Engineer: The target is a bacterial type II toxin-antitoxin system RelE/ParE family toxin, with this sequence: MPFTLHYHPAVRVEDLPLIDRKIKDRIRKAIEERLQTAPQDYGVPLRKSLKGYWKLRVGDYRVVFKIVESEVWILGIRHRKSVYMEIGAGM

The starting antibody Fv is: VH: EVQLVQSGAEVKKPGSSVKVSCKASGGFFSRDLISWVRQAPGQGLEWMGGIIPVLGTANYAQKFQGRVTITADESTSTAYMELSSLRSEDTAVYYCARENLLYNDGVIWGQGTLVTVSS VL: NFMLTQPHSVSESPGKTVTISCTRSSGGGVIENVYWYQQRPGSAPTTVIYRSSERPSGVPDRFSGSIDSSSNSASLTISGLKTEDEADYYCQSEDIFDDITVFGGGTKLTVL

Analyst: Every structure and binding outcome discussed here is a computed prediction, not a measurement.

Engineer: Numbering each chain sequentially, with H: for heavy, L: for light and no prefix for the target, where does methionine in place of L:Phe97 stand relative to the starting baseline?

Analyst: Far behind it in predicted binding. L:Phe97, in CDR-L3, lies against Tyr7, Leu16, Lys24 and Arg28, and its backbone hydrogen-bonds to Arg21. With methionine, no reliable bound arrangement emerges. A flexible chain may be a poor replacement for a flat, rigid ring among these residues.

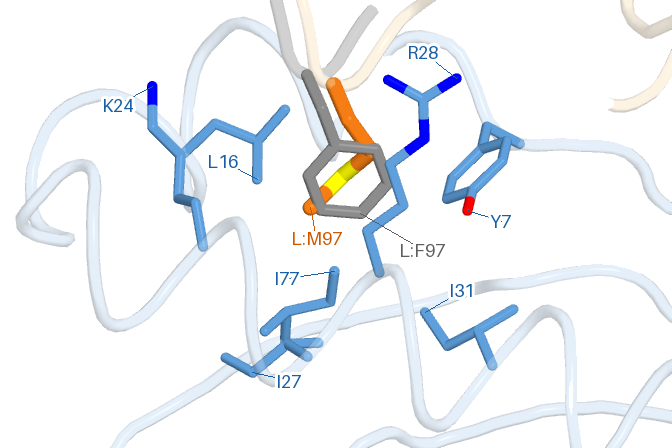
Methionine (orange) in place of L:Phe97 (gray), with target residues in blue, including Tyr7, Leu16, Lys24 and Arg28. In every panel, a dashed line is a polar contact in that particular model; a bond that most other predictions lack is treated as absent in the text.

Engineer: Could glutamine in place of L:Phe97 weaken the interaction?

Analyst: Yes, it is predicted to weaken it greatly, and the antibody can no longer be placed with confidence. The ring's neighbors offer nonpolar surface, including the long stems of Lys24 and Arg28, which probably suits a polar amide poorly.

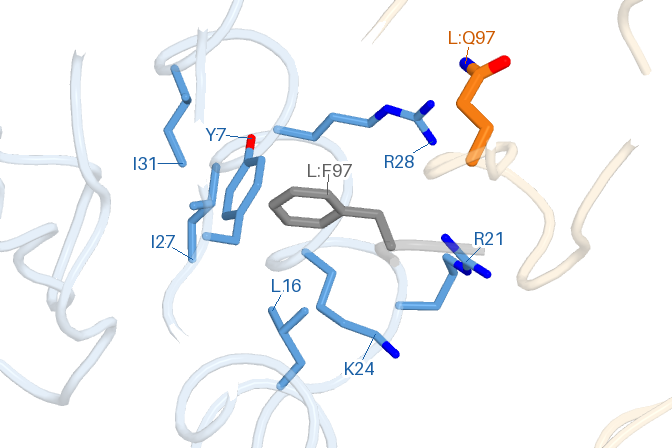
Glutamine in place of L:Phe97, overlaid on the baseline pose, with Tyr7, Leu16, Arg21, Lys24 and Arg28.

Engineer: Does tyrosine in place of L:Phe97 tend to improve or spoil binding?

Analyst: It spoils predicted binding badly, leaving the docking uncertain. Tyrosine keeps the ring and adds only a hydroxyl, so aromatic character is not enough. The space by Tyr7 and Leu16 may lack the room or the hydrogen-bond partner that a hydroxyl needs.

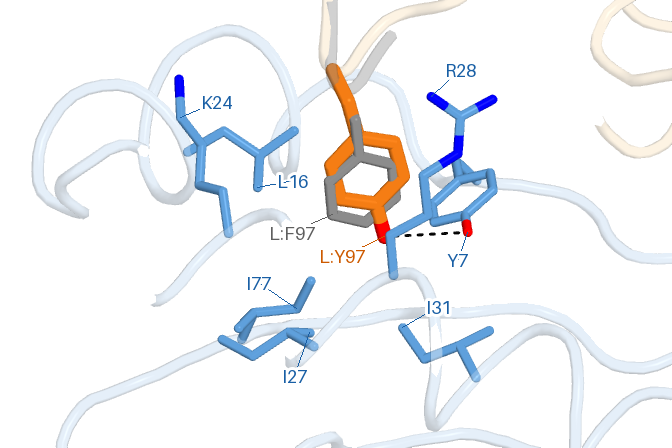
Tyrosine in place of L:Phe97, with Tyr7, Leu16, Ile27, Ile31 and Ile77.

Engineer: Is binding better with tyrosine in place of L:Ile96, or not?

Analyst: No, it is predicted to be much worse. This CDR-L3 isoleucine nestles against Tyr7, Arg12 and Leu16, sharing part of its patch with L:Phe97. The variant has no dependable pose to inspect, but a larger, polar-tipped ring plausibly crowds that patch.

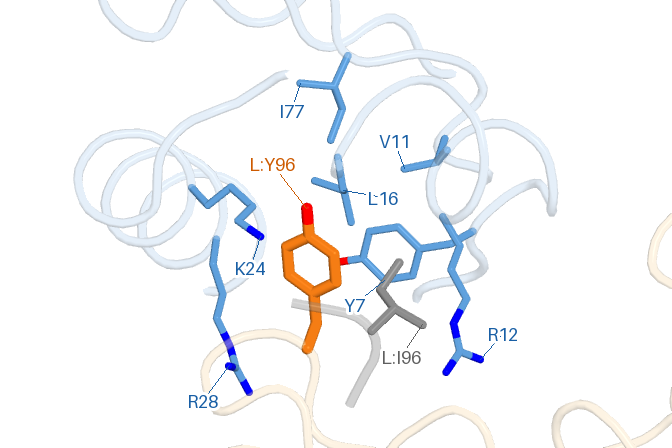
Tyrosine in place of L:Ile96, overlaid on the baseline pose, with Tyr7, Arg12 and Leu16.

Engineer: Is it correct that the variant with serine in place of L:Phe97 outperforms the baseline?

Analyst: No, it underperforms by a wide margin in the predictions, with no settled binding mode. Serine is small and polar, and would presumably leave most of the ring's space between Leu16 and Arg28 empty.

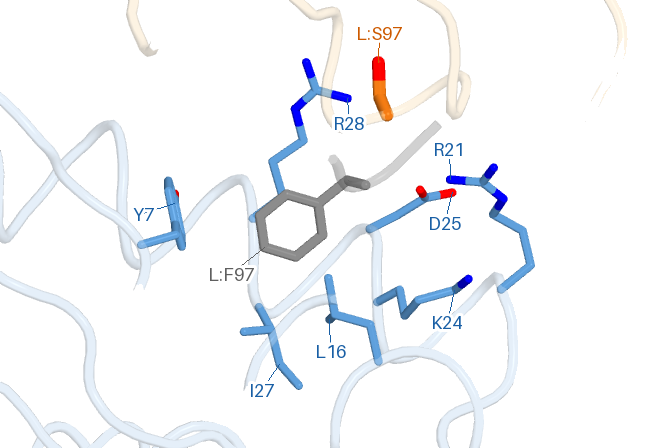
Serine in place of L:Phe97, overlaid on the baseline pose, with Tyr7, Leu16, Lys24 and Arg28.

Engineer: What is asparagine in place of H:Leu55 likely to do to binding?

Analyst: Little or nothing, according to the prediction. The leucine, in CDR-H2, rests on Pro17, whereas asparagine only grazes Arg12, Val13 and Pro17. Giving up that packing has no clear cost, which suggests it contributes little. The starting design remains the baseline.

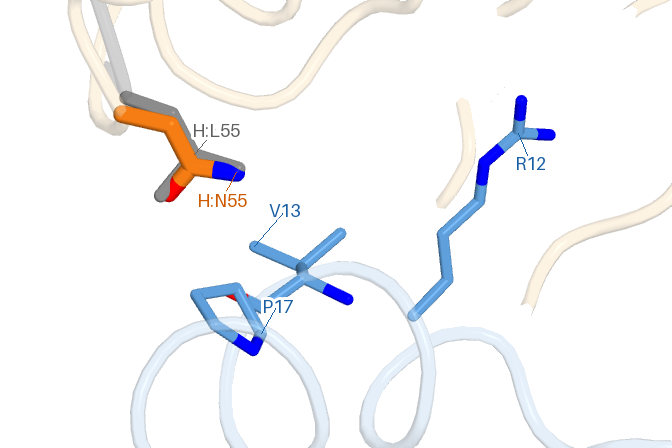
Asparagine in place of H:Leu55, with Arg12, Val13 and Pro17.

Engineer: Where does glutamine in place of L:Glu32 stand relative to the baseline?

Analyst: Ahead in predicted binding, so this variant becomes the baseline. Both side chains lie against Tyr7 from CDR-L1, and they are nearly the same shape. The likely benefit is losing the negative charge, since a carboxylate is costlier to shield from water than a neutral amide.

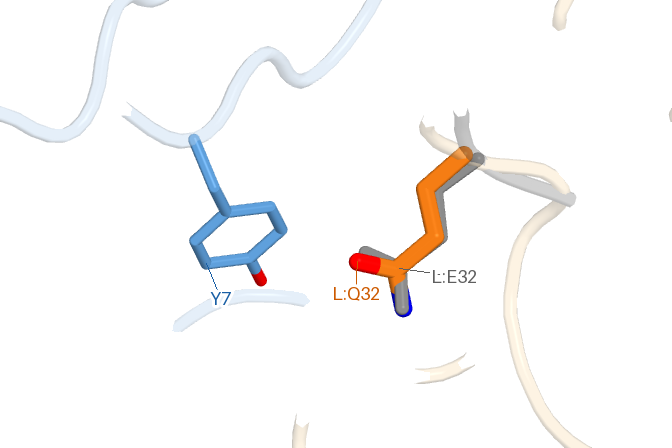
Glutamine in place of L:Glu32, with Tyr7.

Engineer: Could aspartate in place of L:Glu94 weaken the interaction?

Analyst: Unlikely; it is expected to strengthen it, and it joins L:Gln32 in the baseline. Either acid at this CDR-L3 position forms a salt bridge with Arg12, so the contacts alone do not explain the gain. Aspartate is one methylene shorter and may hold the pairing with less loss of freedom.

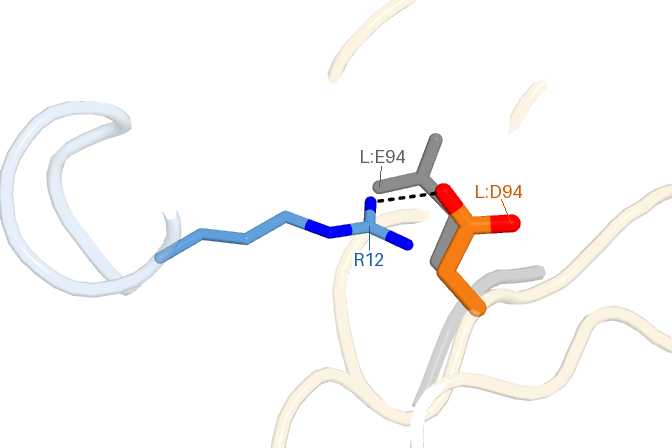
Aspartate in place of L:Glu94, with Arg12.

Engineer: Does valine in place of L:Gln32 tend to improve or spoil binding?

Analyst: It seems to do neither in the predictions, so glutamine stays. Valine keeps the contact with Tyr7 and adds one with Leu5, to no clear advantage. That two such different neutral residues perform alike supports the idea that glutamate's charge is the drawback here.

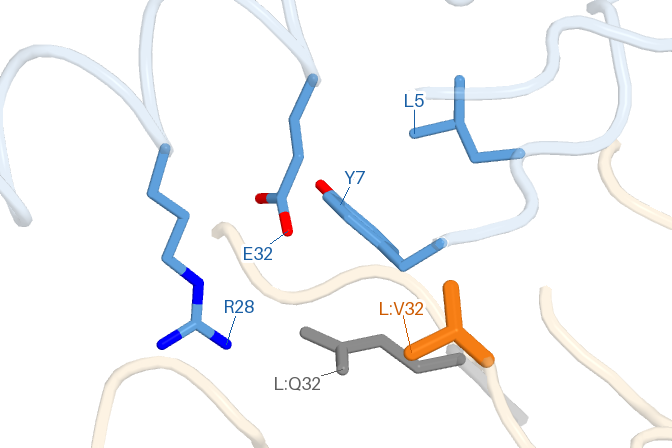
Valine in place of L:Gln32, with the target's Leu5, Tyr7, Arg28 and Glu32.

Engineer: Is binding better with glutamate in place of H:Leu55, or not?

Analyst: No, computed binding is far worse, and leucine stays. Glutamate gives up the packing on Pro17 and merely brushes that residue, Arg12 and Val13. Elsewhere, L:Asp99 gains a salt bridge with Arg12. Asparagine loses the same packing harmlessly, so the contacts do not account for the drop. A charge beside nonpolar Val13 and Pro17 may be the trouble.

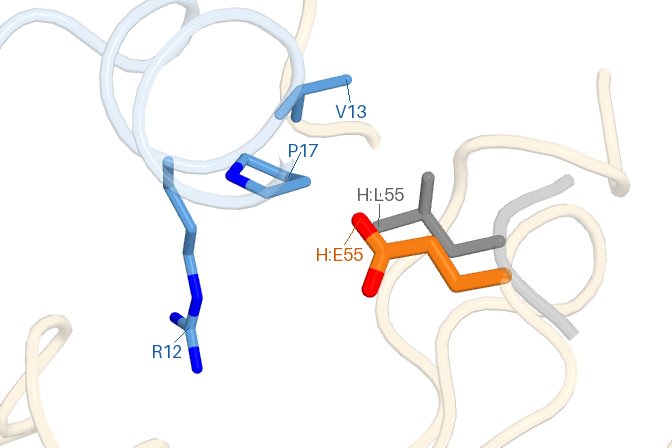
Glutamate in place of H:Leu55, with Arg12, Val13 and Pro17.

Engineer: With L:Gln32 and L:Asp94 now present, is it correct that methionine in place of L:Phe97 outperforms the baseline?

Analyst: No, it is predicted to underperform severely. This time there is a defined pose, with methionine touching Tyr7, Leu16, Lys24 and Arg28 and also reaching Ile27 and Ile77. However, the backbone hydrogen bond to Arg21 is gone, and L:Ile96 loses Leu16. Elsewhere, H:Ile52 meets Val13, L:Arg51 meets Pro9, and L:Asn33 hydrogen-bonds to the backbone of Tyr7. The loop seems to sit differently without the ring, and the added contacts do not compensate.

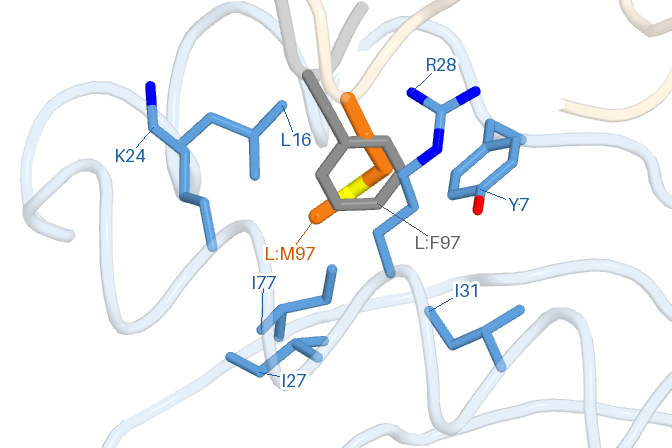
Methionine in place of L:Phe97, with Tyr7, Leu16, Lys24, Ile27, Arg28 and Ile77.

Engineer: What is glutamate in place of H:Asp105 likely to do to binding?

Analyst: Likely nothing, as predicted binding is about the same. Neither acid at this CDR-H3 position makes lasting contact with the target, and the charge is unchanged. The baseline keeps aspartate.

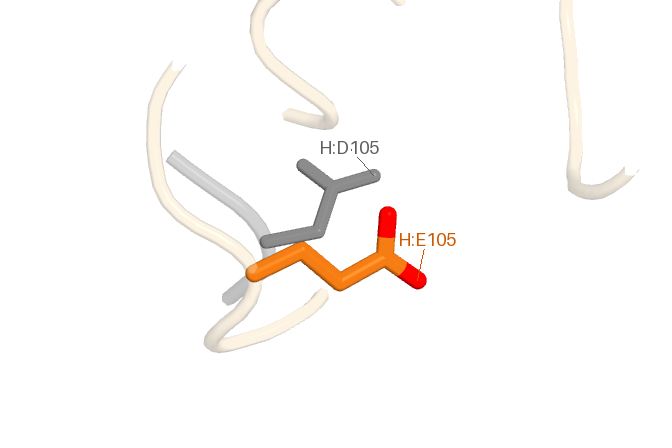
Glutamate in place of H:Asp105, with no target residue near enough to draw.

Engineer: Where does leucine in place of L:Phe97 stand relative to the baseline?

Analyst: Far behind in modelled binding. Leucine retains Tyr7, Leu16 and Arg28 but loses Lys24 and the backbone bond to Arg21, and L:Ile96 again comes off Leu16. New contacts join H:Ile52 to Val13, L:Asn33 to the Tyr7 backbone and L:Asp99 to Arg12, without rescuing it. As with methionine, being hydrophobic appears insufficient without the ring's shape.

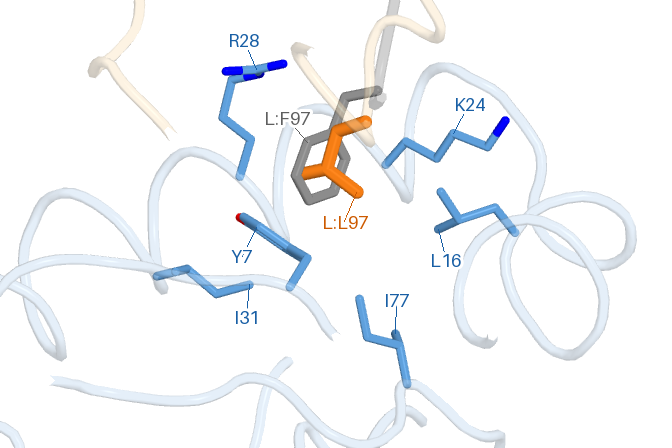
Leucine in place of L:Phe97, with Tyr7, Leu16, Lys24 and Arg28.

Engineer: Could aspartate in place of L:Phe97 weaken the interaction?

Analyst: Yes, the predicted weakening is large, and no trustworthy complex emerges. Arg21, Lys24 and Arg28 might seem to invite an acid, but the spot the ring fills appears to be largely nonpolar. A short carboxylate would probably sacrifice that packing and be costly to bury.

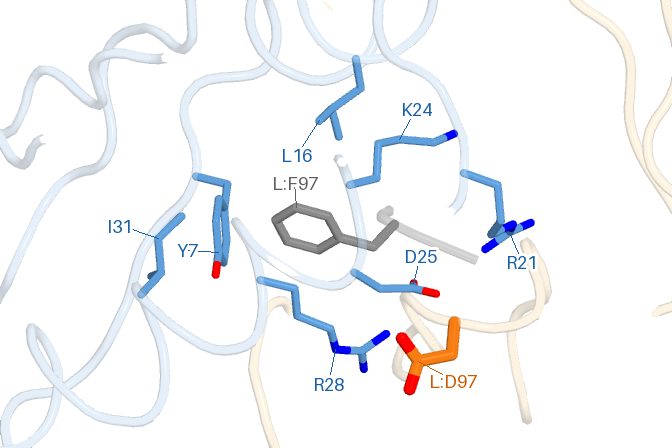
Aspartate in place of L:Phe97, overlaid on the baseline pose, with Tyr7, Leu16, Arg21, Lys24 and Arg28.

Engineer: Does proline in place of L:Thr101 tend to improve or spoil binding?

Analyst: It spoils it severely in the prediction, so threonine stays. L:Thr101 has no persistent target contact, yet with proline the antibody's placement becomes uncertain. The effect is probably indirect: proline restricts the backbone and removes an amide hydrogen, which could distort CDR-L3, the loop that presents L:Ile96 and L:Phe97.

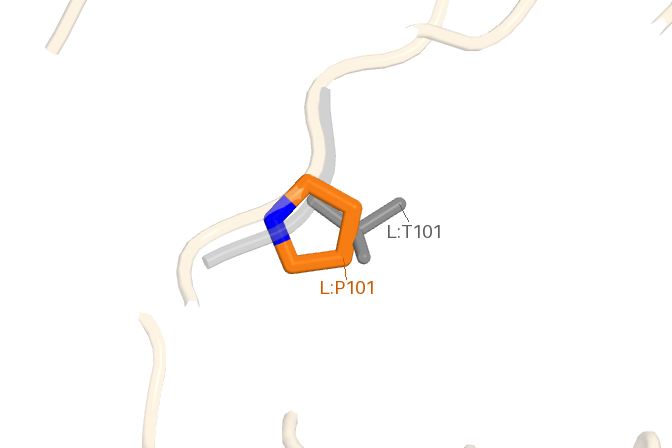
Proline in place of L:Thr101, with no target residue near enough to draw.

Engineer: Is binding better with tyrosine in place of H:Leu102, or not?

Analyst: Better, yes, by prediction, and the substitution enters the baseline. The CDR-H3 leucine only skims Pro9 and Ala10. Tyrosine lies against Pro9 and Val13 and hydrogen-bonds to Glu14, although neighboring H:Leu101 gives up its own contact with Val13. The longer side chain seems to suit this helix, offering a ring to its nonpolar residues and a hydroxyl to its acid.

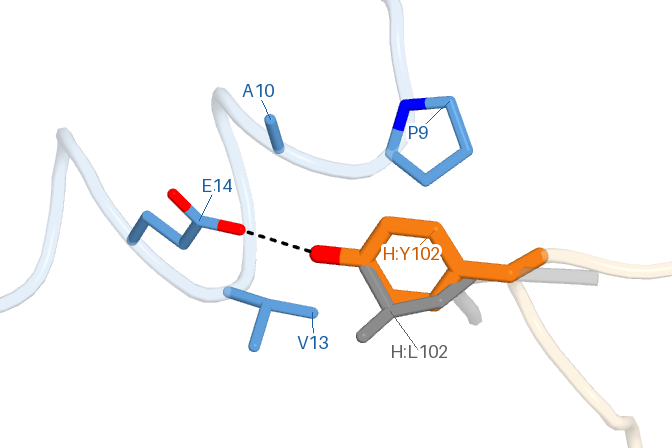
Tyrosine in place of H:Leu102, with Pro9, Ala10, Val13 and Glu14.

Engineer: Which design ranks best overall?

Analyst: The one combining L:Gln32, L:Asp94 and H:Tyr102. Its predicted binding is far better than the starting design's, and its interface is modelled with confidence. Its sequence is: VH: EVQLVQSGAEVKKPGSSVKVSCKASGGFFSRDLISWVRQAPGQGLEWMGGIIPVLGTANYAQKFQGRVTITADESTSTAYMELSSLRSEDTAVYYCARENLYYNDGVIWGQGTLVTVSS VL: NFMLTQPHSVSESPGKTVTISCTRSSGGGVIQNVYWYQQRPGSAPTTVIYRSSERPSGVPDRFSGSIDSSSNSASLTISGLKTEDEADYYCQSDDIFDDITVFGGGTKLTVL

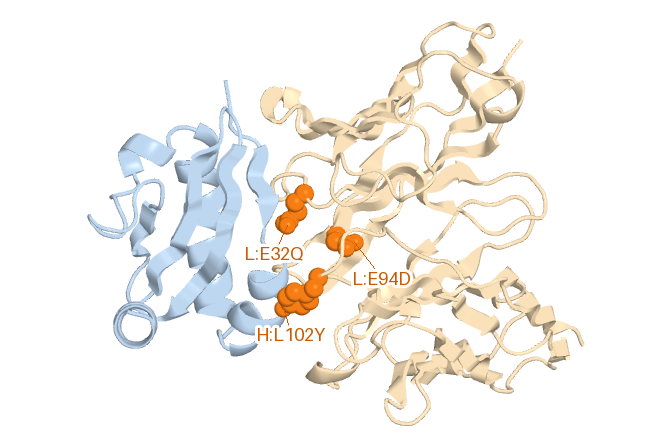
The whole final complex, with the target pale blue, the binder pale orange and the side chains that differ from the start as orange spheres.

Engineer: What does this target want from a binder?

Analyst: The predictions favor a closely fitted nonpolar center in CDR-L3, with L:Phe97 and L:Ile96 covering Tyr7 and Leu16. Acids around it pair with the target's arginines: L:Asp94, preferred over glutamate, with Arg12, L:Asp95 with Arg28, and L:Asp98 with Arg21 and Arg28. They also favor a neutral residue at L:32 against Tyr7, and tyrosine at H:102 to reach Pro9, Val13 and Glu14.

Further out, H:Arg31 pairs with Glu14, L:Val30 meets the target's Glu32 and Gln36, and framework residues L:Ile67, L:Ser69 and L:Ser70 lie along Pro2 to Thr4. No variant tests these, nor L:Asp95 and L:Asp98.

The predictions argue against replacing L:Phe97, even with close relatives, and against tyrosine at L:96, glutamate at H:55 or L:32, and proline at L:101. Extra contacts alone do not ensure better predicted binding; shape and the placement of charge appear to matter more.